The chemical problem at this site on an archaeal carbon monoxide dehydrogenase was that greasy side chains, positive charges and exposed backbone lay close together on a helical stretch and a neighbouring loop. A partner had to cover the nonpolar surface without leaving polar groups stripped of water and unpaired. All structures and binding outcomes here were computed, so experiments might show something different.

Target sequence: MHFEGTFTVRASSTRVWSFFLSPQEFSSAIDDPHTIEVIDADHFRGTIKAGVAFIRGTFTWSATVKERVPPERAQMAVHGSGMGSAFDIVATLSVSESAGLTTVKWAADVQMSGTIATTGARLLQGTTEKKTNAFFENARKMLEGA

Starting minibinder, 93 residues: LQEEVKKEAREYVEELAEKNGVKIELLDLSLKSGTLSIKVTFPDGSSEEANLDLKEEIKEEPEDDLEHFVLEKIAEAVFRIEKNYKEREKALN

This is the structural model for those sequences.
Amino acid sequence: MHFEGTFTVRASSTRVWSFFLSPQEFSSAIDDPHTIEVIDADHFRGTIKAGVAFIRGTFTWSATVKERVPPERAQMAVHGSGMGSAFDIVATLSVSESAGLTTVKWAADVQMSGTIATTGARLLQGTTEKKTNAFFENARKMLEGA
Amino acid sequence: LQEEVKKEAREYVEELAEKNGVKIELLDLSLKSGTLSIKVTFPDGSSEEANLDLKEEIKEEPEDDLEHFVLEKIAEAVFRIEKNYKEREKALN
Repeated sequence: MHFEGTFTVRASSTRVWSFFLSPQEFSSAIDDPHTIEVIDADHFRGTIKAGVAFIRGTFTWSATVKERVPPERAQMAVHGSGMGSAFDIVATLSVSESAGLTTVKWAADVQMSGTIATTGARLLQGTTEKKTNAFFENARKMLEGA
Repeated sequence: LQEEVKKEAREYVEELAEKNGVKIELLDLSLKSGTLSIKVTFPDGSSEEANLDLKEEIKEEPEDDLEHFVLEKIAEAVFRIEKNYKEREKALN
């Protein structure tokens, strides 16, 4: 599954970059209960309590920053598993600023397997869109000093 | 809104039926009365219905989330019916 979008916020590109490249900062925009452990600058892992429909519970995950070109772009890979399911995400973001507004172009390629895949693409896509929208709305509030 | 949700629910039922190798019929869906009824039929011809009263839950859902909420309830009902079928087969063998 492929997901993409743009996020525009009234904050400097340096501030936006710092937010999205700091696991401690961006994780505060995630609504689901979670933990994060930073292993080093490019590796972190944790847990998240999430799900879709009948697949709800704790997933363990690990993340690797595959590319970082400050303050412009980054790529991260995430692998996670739990509840008889697994997921693999490759996410990218690109940051640009114009006229006091910062735009983040983001994309994610998601592969899912196991029990969660039996719920079908329609529900998985809808669930992902809702989670993504909530995340960026929370991020906007934090970045714009709500 | 009701027509769009019904259309999406019908399409999802077809996807879910194909994905899980069963027949699924959307018997009733009303956002006004908060009713959802489905029937799952297995390859051996056995079937089970789920009849859900979602009236209170629908009141709590934002209008923009109702479609997704309904799809989640369909998936949960199908999963429960499939689990019941598996348990019945085990008990007979």

The binder met the target through its first and third helices. On helix 1, E8, E11 and E15 formed salt bridges with target R122, while Y12, E15 and N20 hydrogen-bonded to the target backbone between T118 and R122. Binder L16 and K19 rested against target T119 and T118, respectively. On helix 3, D65 paired with target K130, H68 lay along the target helix at T127, and E72, E76 and F79 faced the patch formed by target A53, F54, R56 and L123.

Round 1 tried E76->L on helix 3, and predicted binding was about equal to that of the starting design. The glutamate had touched target A53, whereas the leucine leaned on target F54. Apparently one modest contact had been traded for another, and the mutation was not kept.

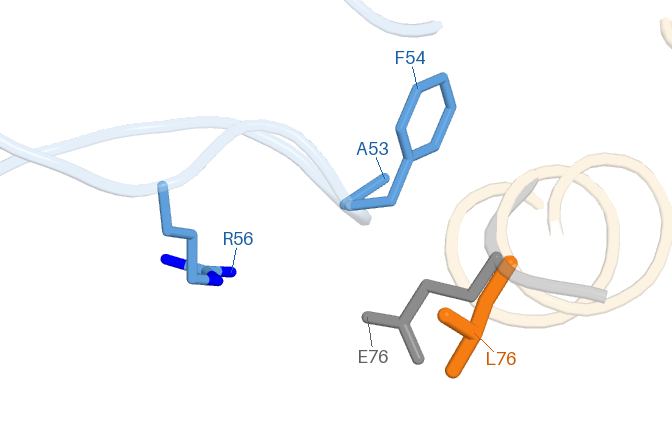
E76->L beside target A53, F54 and R56, with the old side chain in gray, the new one in orange and target residues in blue. Only one of the repeated predictions is pictured each time, with dashes for its possible hydrogen bonds; the text counts only contacts that most of the models share.

In round 2, F79->H, farther along helix 3, seemed to help in the model. Either ring sat against target F54, so the visible differences lay elsewhere. Binder H68 gained contact with target L123 and a hydrogen bond to the backbone of T127, and binder E72 gained one to the backbone of target A53. The smaller, more polar ring may have let the whole helix settle more favorably. This design became the running best.

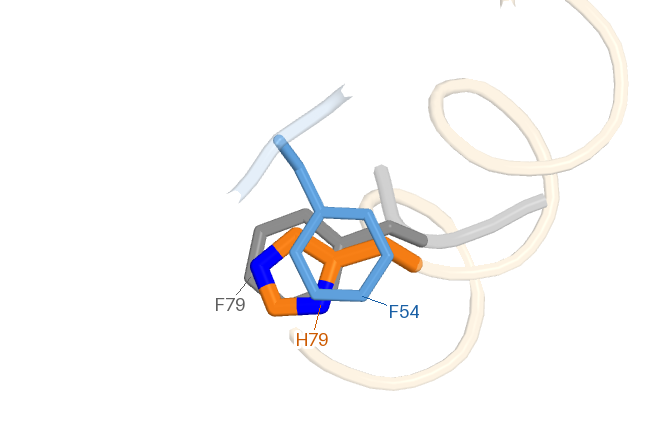
F79->H beside target F54.

Round 3 made E72->I on helix 3, and the binder was predicted to hold on about as before. Isoleucine kept the contact with target A53 but gave up the hydrogen bond to its backbone, the salt bridge to target R56 and the packing against L123. The contacts alone did not explain why that cost so little. E72 stayed.

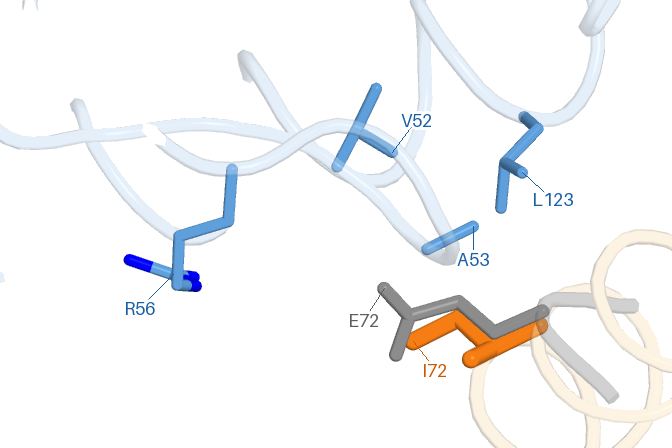
E72->I with target V52, A53, R56 and L123.

With K19->I on helix 1, in round 4, predicted affinity improved. Lysine had lain against target T118 and G120, while isoleucine touched only T118, so the gain did not come from a wider reach. A compact hydrocarbon may have suited the threonine's methyl group better than a flexible, charged chain did, especially near a site that was already positive. I19 joined H79 in the running best.

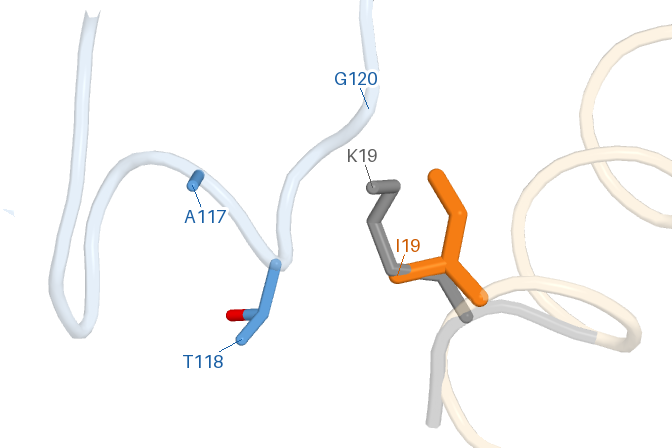
K19->I with target A117, T118 and G120.

Round 5 brought H68->Q on helix 3, and the modelled interface was roughly as good as that of the running best. Histidine had spread across target L123, G126, T127 and K130. Glutamine packed only against G126, but kept a hydrogen bond to T127 and exchanged the bond to that residue's backbone for one to the backbone of L123. Binder E72 also lost its bond to target A53. A different polar arrangement seemed to serve about equally, and H68 remained.

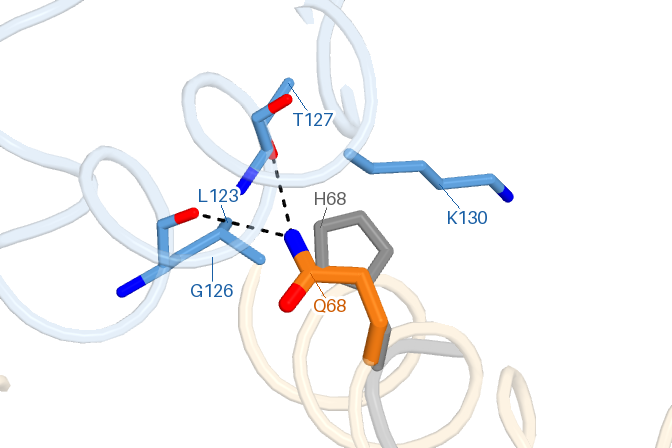
H68->Q with target L123, G126, T127 and K130.

The E15->R mutation on helix 1, in round 6, appeared to hurt predicted binding badly. Glutamate had nestled against target G120 and R122, hydrogen-bonded to the backbone of A121 and R122, and paired with the R122 charge. A carboxylate suits such a spot, since backbone NH groups at the start of a helix need acceptors. Arginine, a positively charged donor, found no lasting contact. Target R122 gained a salt bridge to binder E67 but lost the one to E11, and the mutation was dropped.

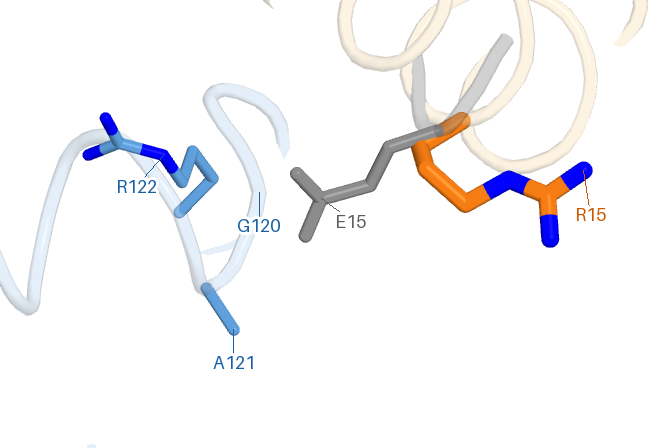
E15->R with target G120, A121 and R122.

Round 7 tried E15->P, and the binder was expected to stick far less tightly. The variant could not be placed reliably on the target, so there were no new contacts to read. Proline removed the carboxylate and probably disturbed helix 1 as well, since it lacks the backbone NH that a helix uses. E15 was retained.

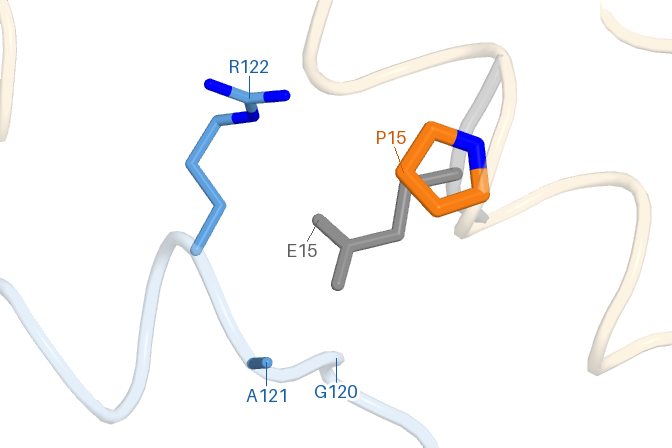
E15->P laid onto the earlier design's pose, with target G120, A121 and R122.

For E76->W in round 8, computed affinity was essentially unaltered. In the running best, glutamate touched both target A53 and F54. Tryptophan did the same and added a hydrogen bond to the A53 backbone. Since leucine had also made little difference, this position seemed tolerant of size and charge, and it was left as glutamate.

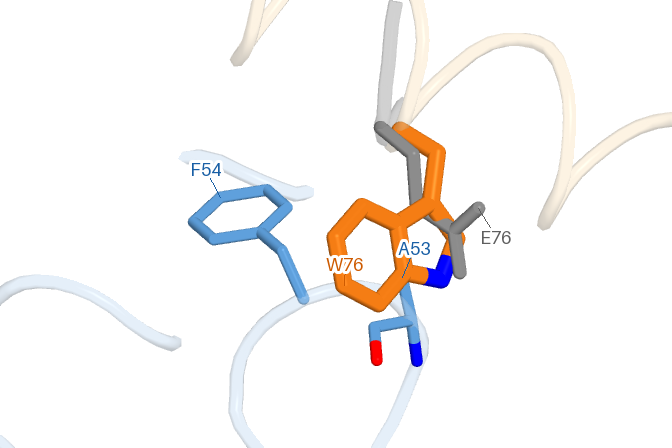
E76->W beside target A53 and F54.

Round 9 introduced E11->F on helix 1, with predicted binding about level with the running best. A salt bridge to target R122 gave way to a ring packed against the same arginine. Aromatic faces can interact well with a guanidinium group, which may have repaid the lost charge pair. The mutation was not carried forward.

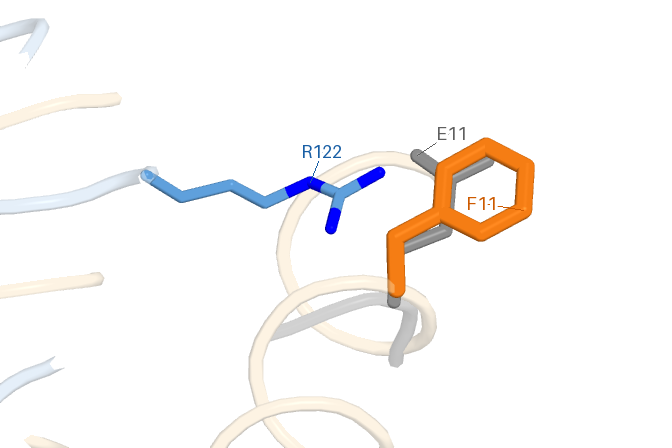
E11->F beside target R122.

In round 10, L71->V on helix 3 seemed to weaken modelled binding. Leucine had only grazed target R122 and L123, and valine actually packed against L123. However, binder H68 lost its own contact with L123 and its hydrogen bond to the backbone of target T127. The shorter, beta-branched residue, which is less comfortable in a helix, may have shifted how helix 3 sat. L71 stayed.

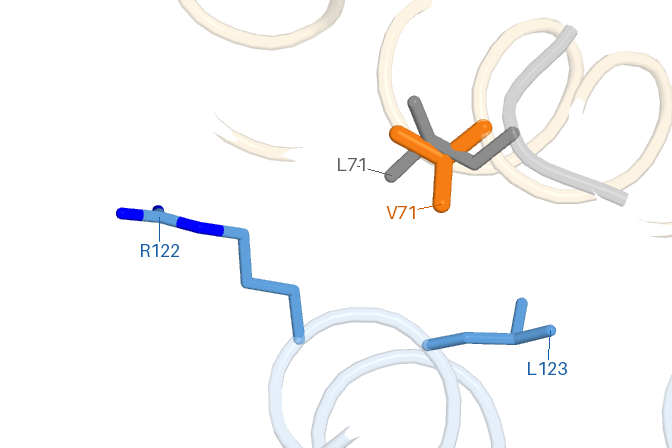
L71->V with target R122 and L123.

Round 11 made N20->F on helix 1, and the predicted grip on the target became far weaker. Asparagine had hydrogen-bonded to the backbone of target T118, whereas the variant gave no trustworthy binding arrangement. A phenyl ring could not have supplied that bond, and it may also have crowded the target backbone. The running best stood.

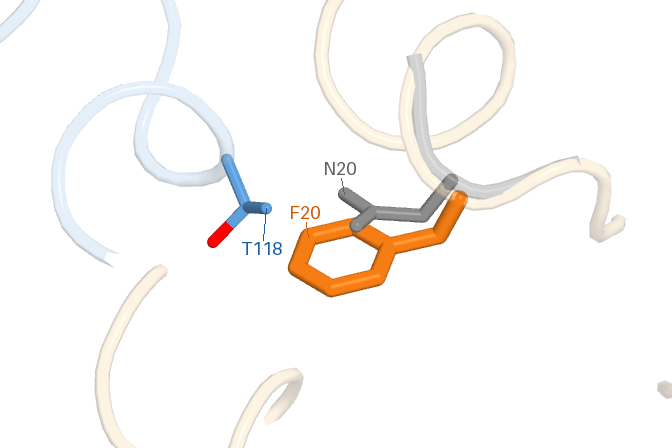
N20->F laid onto the earlier design's pose, with target T118.

With L71->E in round 12, predicted affinity was severely compromised. Leucine's contact with target R122 and L123 had been slight, yet the glutamate variant had no dependable placement. Although an acid near an arginine might look attractive, it probably put a charge where nonpolar packing was needed. Taken with the valine result, this suggested a supporting role for L71, which was kept.

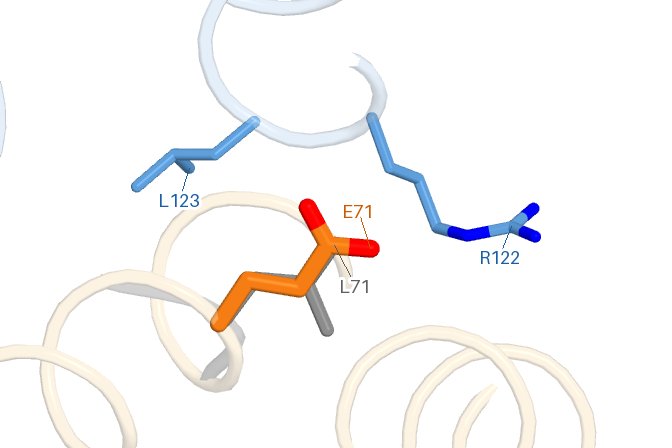
L71->E laid onto the earlier design's pose, with target R122 and L123.

Round 13 tried E72->A, and the computed interface fell below that of the running best. Alanine merely brushed target A53 and L123, without glutamate's bond to the A53 backbone or its salt bridge to R56. Binder E15 also lost its hydrogen bond to the backbone of target R122. Isoleucine had shed the same polar contacts at position 72 without a clear penalty, so the likelier problem was lost bulk. Alanine was not adopted.

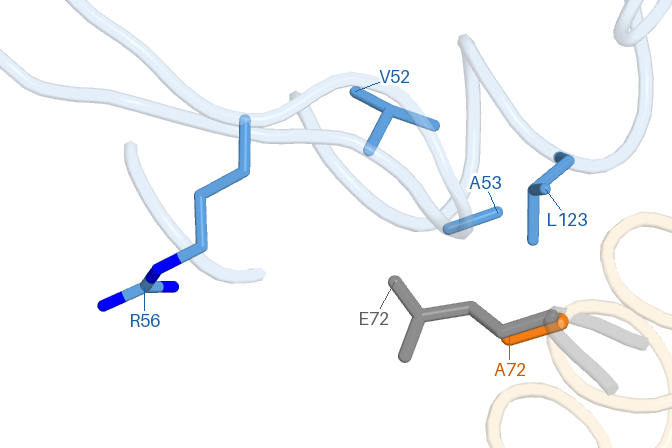
E72->A with target V52, A53, R56 and L123.

The N20->H mutation in round 14 appeared to help predicted binding. Histidine preserved the hydrogen bond to the backbone of target T118, and the only other change was that binder Y12 ceased to pack against target T119. Unlike phenylalanine, this ring could donate a hydrogen bond, which may be why it was accepted, though the contacts did not show why it beat asparagine. H20 entered the running best alongside I19 and H79.

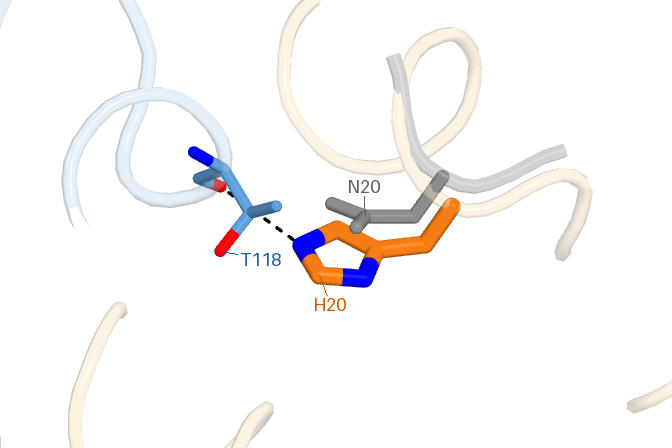
N20->H beside target T118.

Round 15 brought Y12->E on helix 1, and the binder was predicted to hold far less tightly. Tyrosine had lain against target R122 and L123 while hydrogen-bonding to the backbone of T119. The shorter glutamate scarcely reached any of them. Binder E15 also lost its packing and salt bridge with target R122, and a new contact between binder L71 and that arginine did not make up for it. The ring had probably helped position R122, and Y12 was retained.

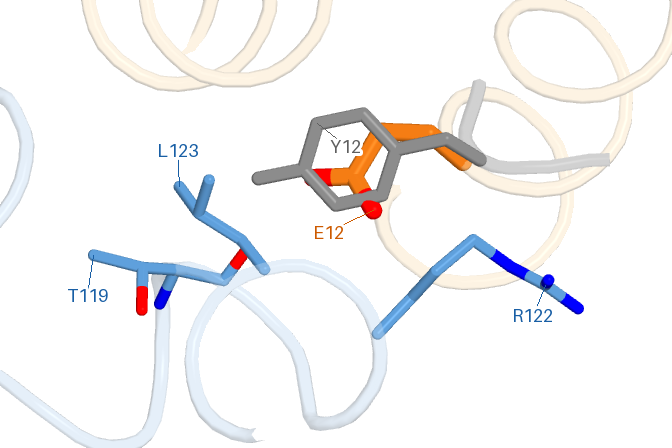
Y12->E with target T119, R122 and L123.

For I19->L in round 16, modelled affinity was about unchanged. Both isomers rested on target T118, and with leucine present binder H20 packed there too. Nonpolar character seemed to matter more than where the chain branched. The running best kept I19.

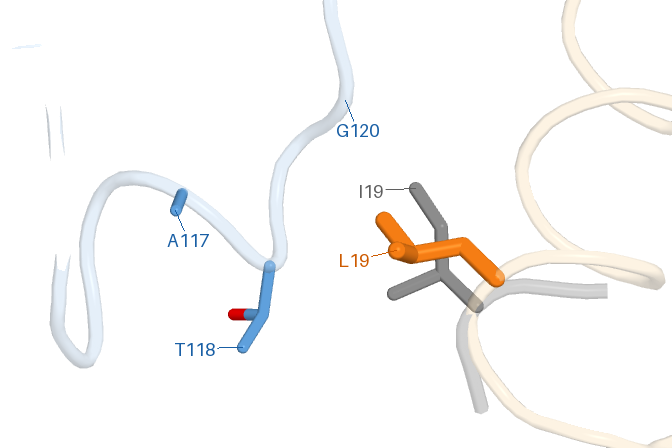
I19->L with target A117, T118 and G120.

Round 17 made H79->Y, and predicted binding was worse than that of the running best. Tyrosine still met target F54, but binder H68 and E72 lost their bonds to the backbone of target T127 and A53, respectively, and binder E15 no longer packed against target R122. Those same hydrogen bonds had appeared when histidine replaced phenylalanine, supporting the idea that a larger ring here kept helix 3 from seating well. The mutation was set aside.

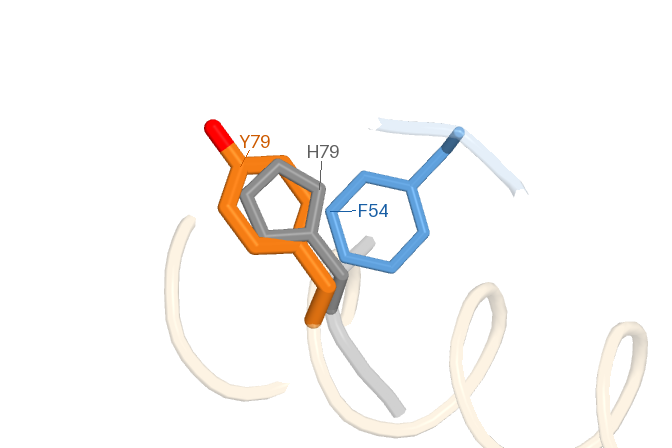
H79->Y beside target F54.

The best design overall carried K19->I, N20->H and F79->H. It was predicted to bind far better than the starting design, with a confidently modelled interface.

Final sequence: LQEEVKKEAREYVEELAEIHGVKIELLDLSLKSGTLSIKVTFPDGSSEEANLDLKEEIKEEPEDDLEHFVLEKIAEAVHRIEKNYKEREKALN

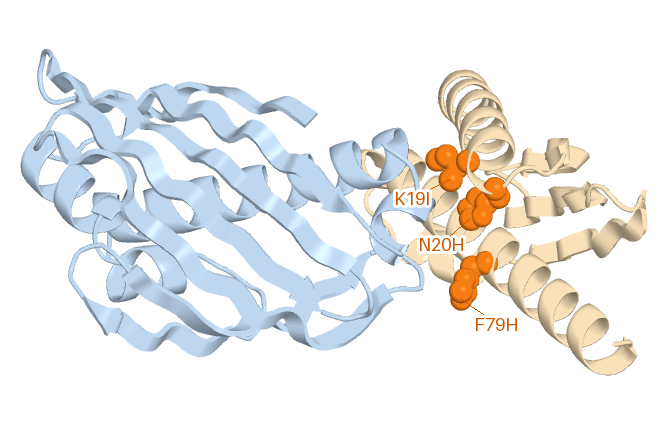
The whole final complex, with the target in pale blue, the binder in pale orange and the side chains from K19->I, N20->H and F79->H as orange spheres.

For this target, the predictions favored a binder that paired with the exposed backbone from T118 to R122 while covering the side chains around it. On binder helix 1, that meant tyrosine at 12 for both packing and hydrogen bonding, glutamate at 15 for target R122 and its adjoining backbone, isoleucine or leucine at 19, and a hydrogen-bonding residue at 20, with histidine the best of those tried. On helix 3, they favored a polar residue such as histidine or glutamine at 68, leucine at 71, more bulk than alanine at 72, and histidine at 79 against target F54. Binder positions 11 and 76 tolerated the substitutions tried. The predictions argued against arginine or proline at 15, glutamate at 12 or 71 and phenylalanine at 20 most strongly, and also against valine at 71, alanine at 72 and a six-membered ring at 79.